# Designing a nanobody against a Bacteroidota DUF2141 protein

The nanobody in this study covered a patch of β-strands and neighbouring loops on a DUF2141 domain-containing protein from Bacteroidota. The strands offered threonine, serine, isoleucine and asparagine side chains. Alongside them lay a loop bearing leucine, valine and lysines, and a stretch rich in aspartate and lysine.

Target sequence: MKTTIFTAFLLCTSVMARAQQAKLSINVTNVEPGKGTVILNIYDKKEDFLKKVFLSKTLKADDSNLTFVIELPRKGIYAITVFQDKDDNKKLKQDWFGIPQEPVGYGNNFKPSAKPGFKDCSIRVDRDHVIQTIKLY

Starting nanobody: QVQLVETGGGLVQPGGSLKLSCAASGSSVSLYNMGWYRQAPGKQRELVATMYVDGYTTSEDSVKGRFTISRDNAKNTVYLQMNSLKPEDTAVYYCNAALPFPGGRDYWGQGTQVTVSS

Predicted structure:
């Protein structure tokens, strides 16, 4: 009897884990081809926004349009930032006022006038495959 | 927060090889974009190679094909394999850990000397 319950429990947990998984496709546009790399960062908690990346993906800037395909372990709310690191210094260049000097994009194509917030850059990943296009500015 | 210690430098003949190690403590190397920089006497510090959080790597043209950056998360260590060394590779080599977002802080090691001479 315990063996039958244990087997059913294992099957149930596997089905539930897969049902929580999601794929996120981000089409990044307005990339400057031939100039360094494009970095996509994902944050899953407000307190981690612009402090501790949940997941990061990097692609060579080979095309004006790049597609990032991300496997997420669970559906949820995720903030997205994207920037092009043209000189491969791993940092977004900013001027004296903190304004980015390299192309940057945010979830929902949010255009901040100052430092962006978690909520403004967040997308709801509530189905098996979510797609968004983010333009670099 | 993260402390970095470079080892593996030394004197080597032209055409030789060295493997540099950057041991990290206080935080995991997997959370940072990791980099190797070098500074020759009288010159500015220059980027040599980068490993991004997701494992993507880049290297400068002058070392491309000769130097390889790698990471061992279990040992919390980043490496620079340097092959076909030339006298112009002589420099102090520094490990750098950078938070992978705009305006994020970075951290530096103390450096290890590499000297390539006959």

Residues are numbered sequentially along each chain, not by an antibody scheme. In the starting complex, the binder's CDR2 loop lay against the strands, with Tyr52, Asp54 and Tyr56 gathered around target Thr58. In CDR3, the backbone of Pro100 hydrogen-bonded to target Asn41, Phe101 rested on target Leu50 and Lys51, and Asp106 formed a salt bridge with target Lys91.

All structures and binding changes came from a computer model's assessment of each variant, not from measurement. Each design was built on, and compared with, the current lead, initially the starting nanobody.

Design 1. D54Y+T58R+D106R was predicted to be severely damaging. Binder Asp54 had hydrogen-bonded to both the side chain and backbone of target Thr58, a close arrangement that a bulky tyrosine would struggle to copy. D106R put a positive charge where an acid had paired with target Lys91. The variant could not be placed reliably, so its new contacts were unknown.

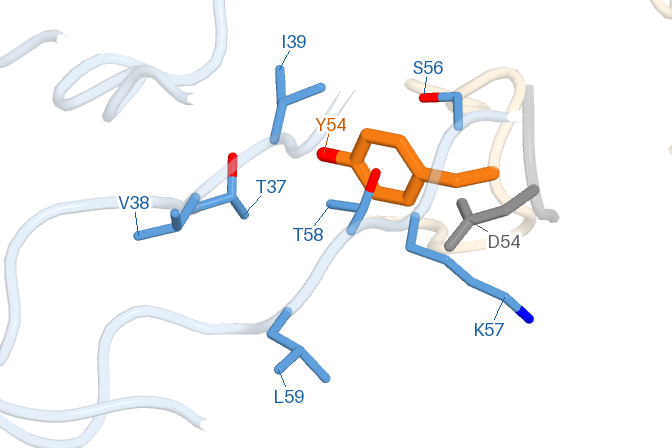
D54Y overlaid on the earlier pose near target Ser56, Lys57 and Thr58, with the old side chain gray, the new one orange and target residues blue. These views use one predicted model apiece and draw its polar contacts as dashes; the text follows the consensus of the predictions, so the two can differ.

Design 2. With G35A+Y56F+D106N, predicted binding was sharply reduced. Binder Tyr56, which had leaned on target Thr37 and Thr58, lost its hydroxyl, Asp106 lost its charge, and Gly35 gained a methyl near target Lys90. These modest changes together left no dependable binding geometry, and the old contacts did not reveal which mattered most.

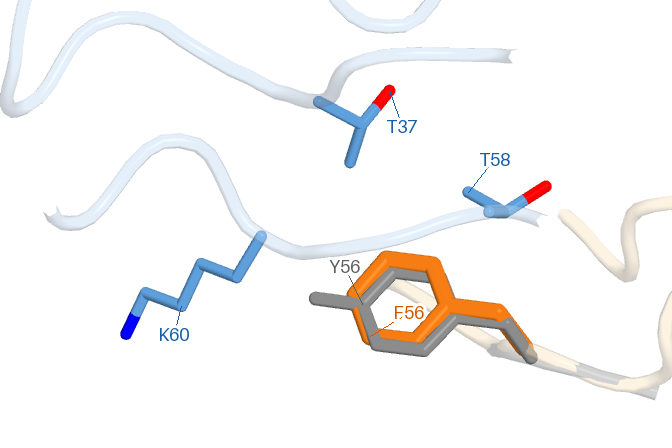
Y56F superimposed on the earlier pose, beside target Thr37, Thr58 and Lys60.

Design 3. Y56N+P100H+P102W was predicted to diminish binding greatly. It removed an aromatic ring from CDR2 and both prolines from CDR3, including Pro102, which had sat against target Phe83 and Leu92. Proline restricts the backbone, so larger, more flexible replacements may have disturbed the loop's shape, although no trustworthy complex emerged to show this.

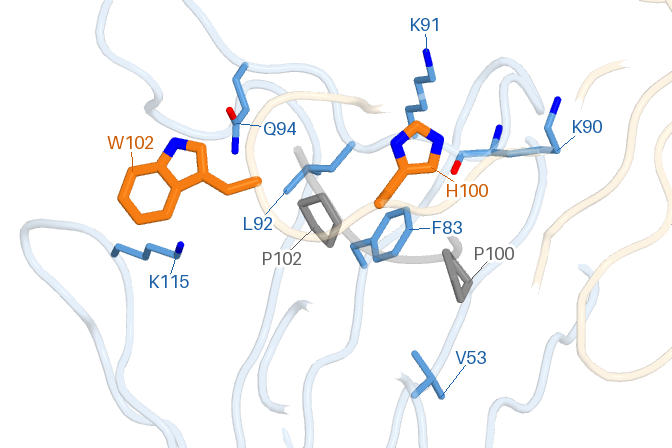
P102W and P100H laid onto the earlier pose, with target Val53, Phe83 and Leu92.

Design 4. V53L+R105P+D106E improved predicted binding and became the current lead. Binder Leu53 kept the contact with target Ser56 and also reached target Val53, a suitable partner for a longer aliphatic side chain. Neither Pro105 nor Glu106 engaged the target consistently, so the salt bridge to target Lys91 was gone, while the backbone of binder Gly103 gained a hydrogen bond to target Gln94. Extra hydrophobic contact or a stiffer CDR3 could have helped, but their effects were not separated.

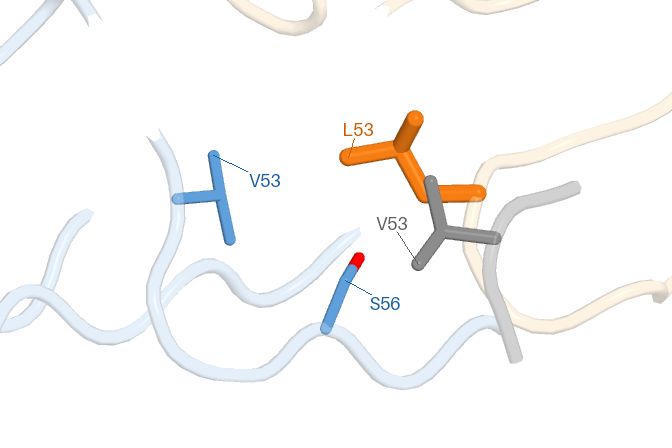
V53L beside target Val53 and Ser56.

Design 5. Predicted binding fell steeply with Y52L+D54G+G103H. In the lead, binder Tyr52 had covered target Thr37, Ile39 and Thr58 and hydrogen-bonded to target Thr37, Asp85 and Asp88. Leucine offered neither a flat ring nor a hydroxyl, glycine removed the Asp54 side chain, and histidine added bulk where the binder met target Gln94. These changes probably compounded one another, and the nanobody's position became uncertain.

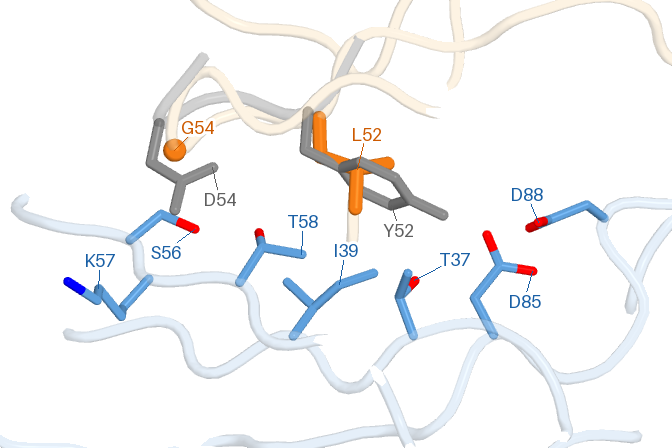
Y52L and D54G overlaid on the earlier pose, with target Thr37, Ile39, Thr58, Asp85 and Asp88.

Design 6. T58S+P100I+E106K was predicted to be highly damaging. The lead's contacts explained little here: binder Thr58 and Pro100 had only grazed the target, and Glu106 had no regular partner. Altered loop geometry, or repulsion between Lys106 and the target's lysines, might account for the lack of a convincing complex.

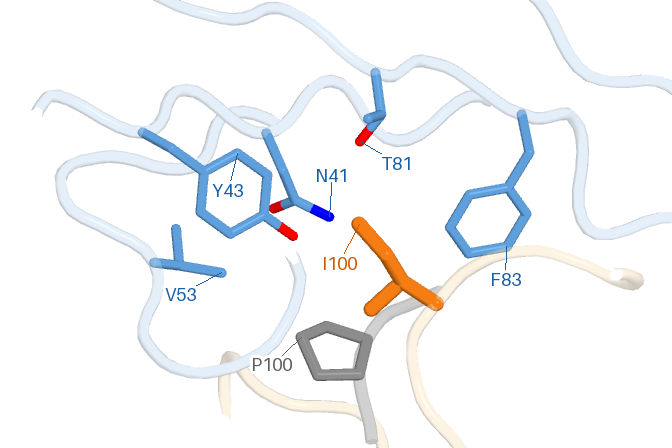
P100I among target Asn41, Tyr43, Val53 and Phe83.

Design 7. For P100F+P102S+E106M, predicted binding was much reduced. Both binder prolines had made only glancing contacts in the lead, yet the variant had no reliable placement. This again suggested a role in shaping CDR3, though the loss of the acid at position 106 could also have contributed.

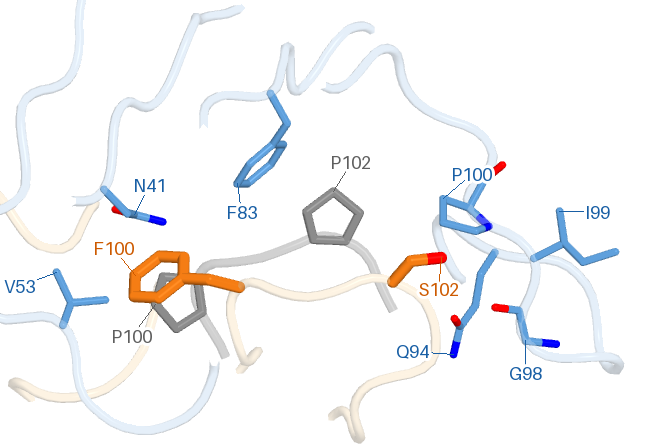
P100F and P102S superimposed on the earlier pose, near target Asn41, Phe83, Gln94 and Pro100.

Design 8. T50R+Y52F+F101A was predicted to be advantageous, and all three mutations passed into the current lead. Binder Thr50 had lacked a stable partner, whereas the longer Arg50 formed a salt bridge with target Asp85, despite lying near the positive target Lys90. Phe52 gave up the tyrosine's hydrogen bonds but stayed on target Thr37, Ile39 and Thr58, and Ala101 still met target Leu50. The nanobody shifted, and its Gly103 lost the bond to target Gln94. Arginine plausibly took over from the hydroxyl as the partner for the target's acidic patch.

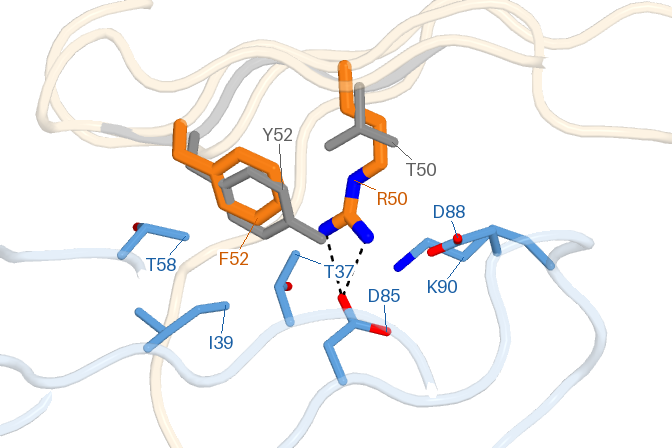
Y52F and T50R with target Thr37, Ile39, Asp85, Asp88 and Lys90.

Design 9. R50Y+A101L+P102V was predicted to diminish binding markedly. Tyrosine could not reproduce the salt bridge to target Asp85. The other mutations enlarged the residue facing target Leu50 and replaced the proline resting on target Val104. With no credible bound arrangement, the loss of charge could not be disentangled from the CDR3 changes.

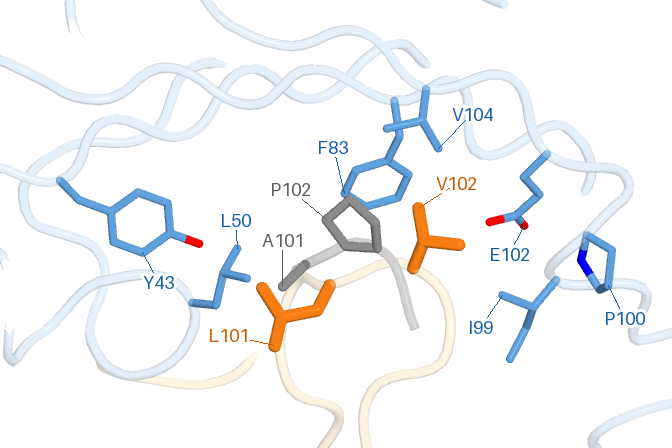
P102V and A101L near target Leu50, Phe83 and Val104.

Design 10. A large drop in predicted binding followed F52L+L53E+Y56V. Both CDR2 rings that had covered target Thr37 and Thr58 became branched aliphatic groups, and a carboxylate replaced the leucine next to target Val53. The new contacts were unresolved, but less surface coverage and a charge at a nonpolar contact were both likely costs.

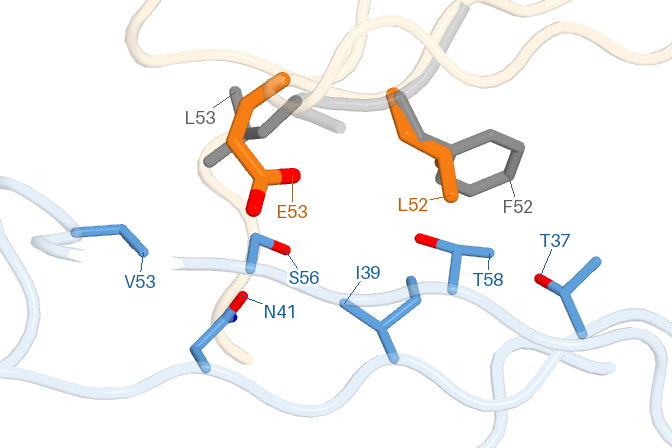
F52L and L53E laid onto the earlier pose, beside target Thr37, Ile39, Val53 and Ser56.

Design 11. R50K+F52Q+P100S strongly reduced predicted binding. Lysine kept the charge of Arg50 but lacked its broad guanidinium group, which pairs well with carboxylates. Glutamine put a polar amide where a ring had met target Ile39, and serine may have loosened the backbone that bonded to target Asn41. Any of these could explain why no well-defined complex was found.

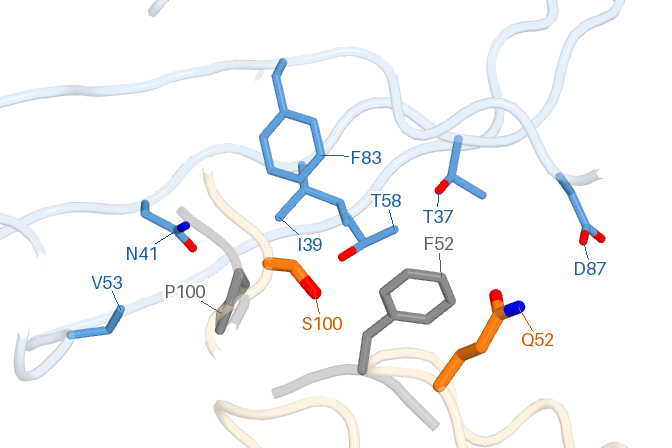
P100S and F52Q with target Thr37, Ile39, Asn41 and Thr58.

Design 12. The combination R50V+A101S+P102L was predicted to be very damaging. Valine was short and uncharged, ruling out a salt bridge to target Asp85, and serine was a more polar neighbour for target Leu50. As in design 9, binder Arg50 and Pro102 were lost together and the binding mode became unclear, so neither could be singled out.

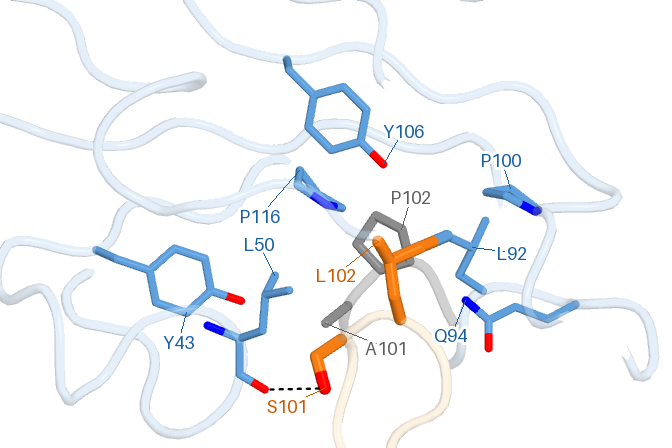
P102L and A101S near target Tyr43, Leu50, Leu92 and Gln94.

Design 13. With F52Y+Y56Q+G104S, predicted binding was far below that of the lead. Binder Tyr52 covered the same target residues as Phe52, and Ser104, like the glycine, had no lasting contact. Gln56 exchanged the ring's contacts with target Thr37 and Thr58 for a hydrogen bond to the latter's backbone. The nanobody moved, and its Leu31 left target Lys52. Since Tyr52 had served in earlier leads, losing the ring at 56 seemed a likelier cause, although tyrosine might behave differently alongside Arg50.

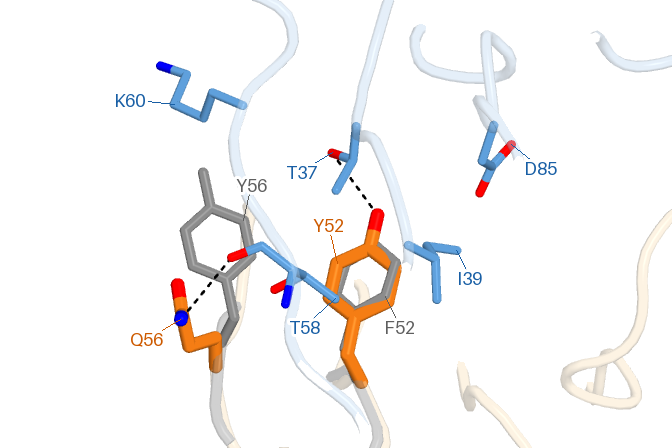
F52Y and Y56Q beside target Thr37, Ile39, Thr58 and Lys60.

Design 14. N33H+D54T+Y56S was predicted to weaken binding substantially. Binder Asn33 had merely brushed target Ile39, whereas Asp54 had lain along target Ser56, Lys57 and Thr58, hydrogen-bonding to the last. Removing that carboxylate together with the Tyr56 ring probably undermined the hold on this strand, but the variant's placement was too uncertain to tell.

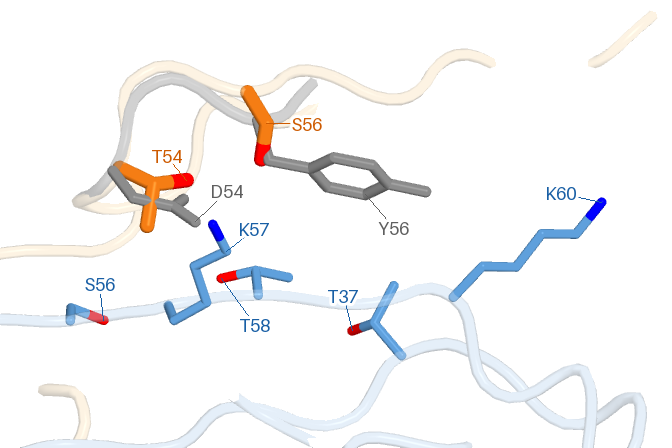
D54T and Y56S overlaid on the earlier pose, with target Thr37, Ser56, Lys57 and Thr58.

Design 15. L31R+A101V+E106D was predicted to boost binding, making it the current lead. Binder Arg31 hydrogen-bonded to the backbone of target Lys51, replacing leucine's contact with target Lys52. Val101 kept the contact with target Leu50 and offered more nonpolar surface than alanine. Where Glu106 had only skimmed target Lys90, the shorter Asp106 formed salt bridges with target Lys90 and Lys93. That pairing was an attractive explanation, but the gain belonged to the three mutations together.

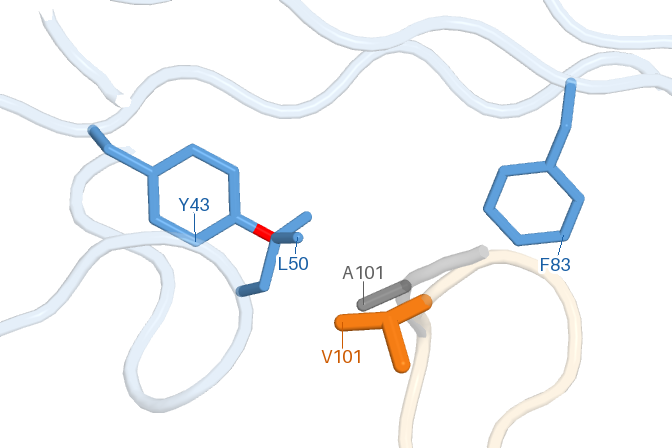
A101V among target Tyr43, Leu50 and Phe83.

Design 15 was the best overall, with predicted binding far better than at the start and a confidently modelled interface. It carried L31R+T50R+Y52F+V53L+F101V+R105P, position 106 having returned to aspartate.

Final nanobody: QVQLVETGGGLVQPGGSLKLSCAASGSSVSRYNMGWYRQAPGKQRELVARMFLDGYTTSEDSVKGRFTISRDNAKNTVYLQMNSLKPEDTAVYYCNAALPVPGGPDYWGQGTQVTVSS

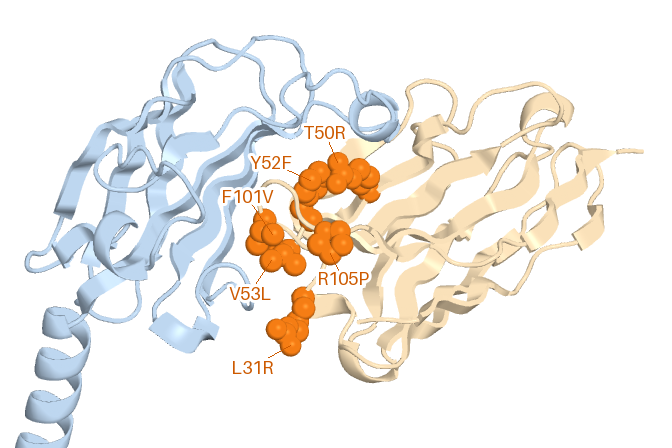
The whole final complex, with the target pale blue, the binder pale orange and side chains that differ from the start as orange spheres.

Because mutations always came in groups, the preferences at single positions remain inferences. On the target's strands, the predictions favored aromatic rings at binder positions 52 and 56, covering the patch formed by target Thr37, Ile39 and Thr58. They also favored Asp54 for hydrogen bonding to target Thr58, and an aliphatic residue such as Leu53 against target Val53.

At the charged stretch, the predictions favored complementary charges. In the final model, binder Arg50 paired with target Asp85 and Asp88, and binder Asp106 with target Lys90 and Lys93, supported by framework Tyr37, Leu47 and Trp108. CDR3 fared best with prolines at 100 and 102 and a nonpolar residue between them facing target Leu50, while its backbone bonded to target Asn41, Glu102 and Lys93.

The changes to avoid were those that appeared only in designs with much weaker predicted binding: removing either CDR2 ring, replacing Asp54, Pro100 or Pro102, exchanging Arg50 once it was in place, and putting a neutral or positive residue at binder position 106.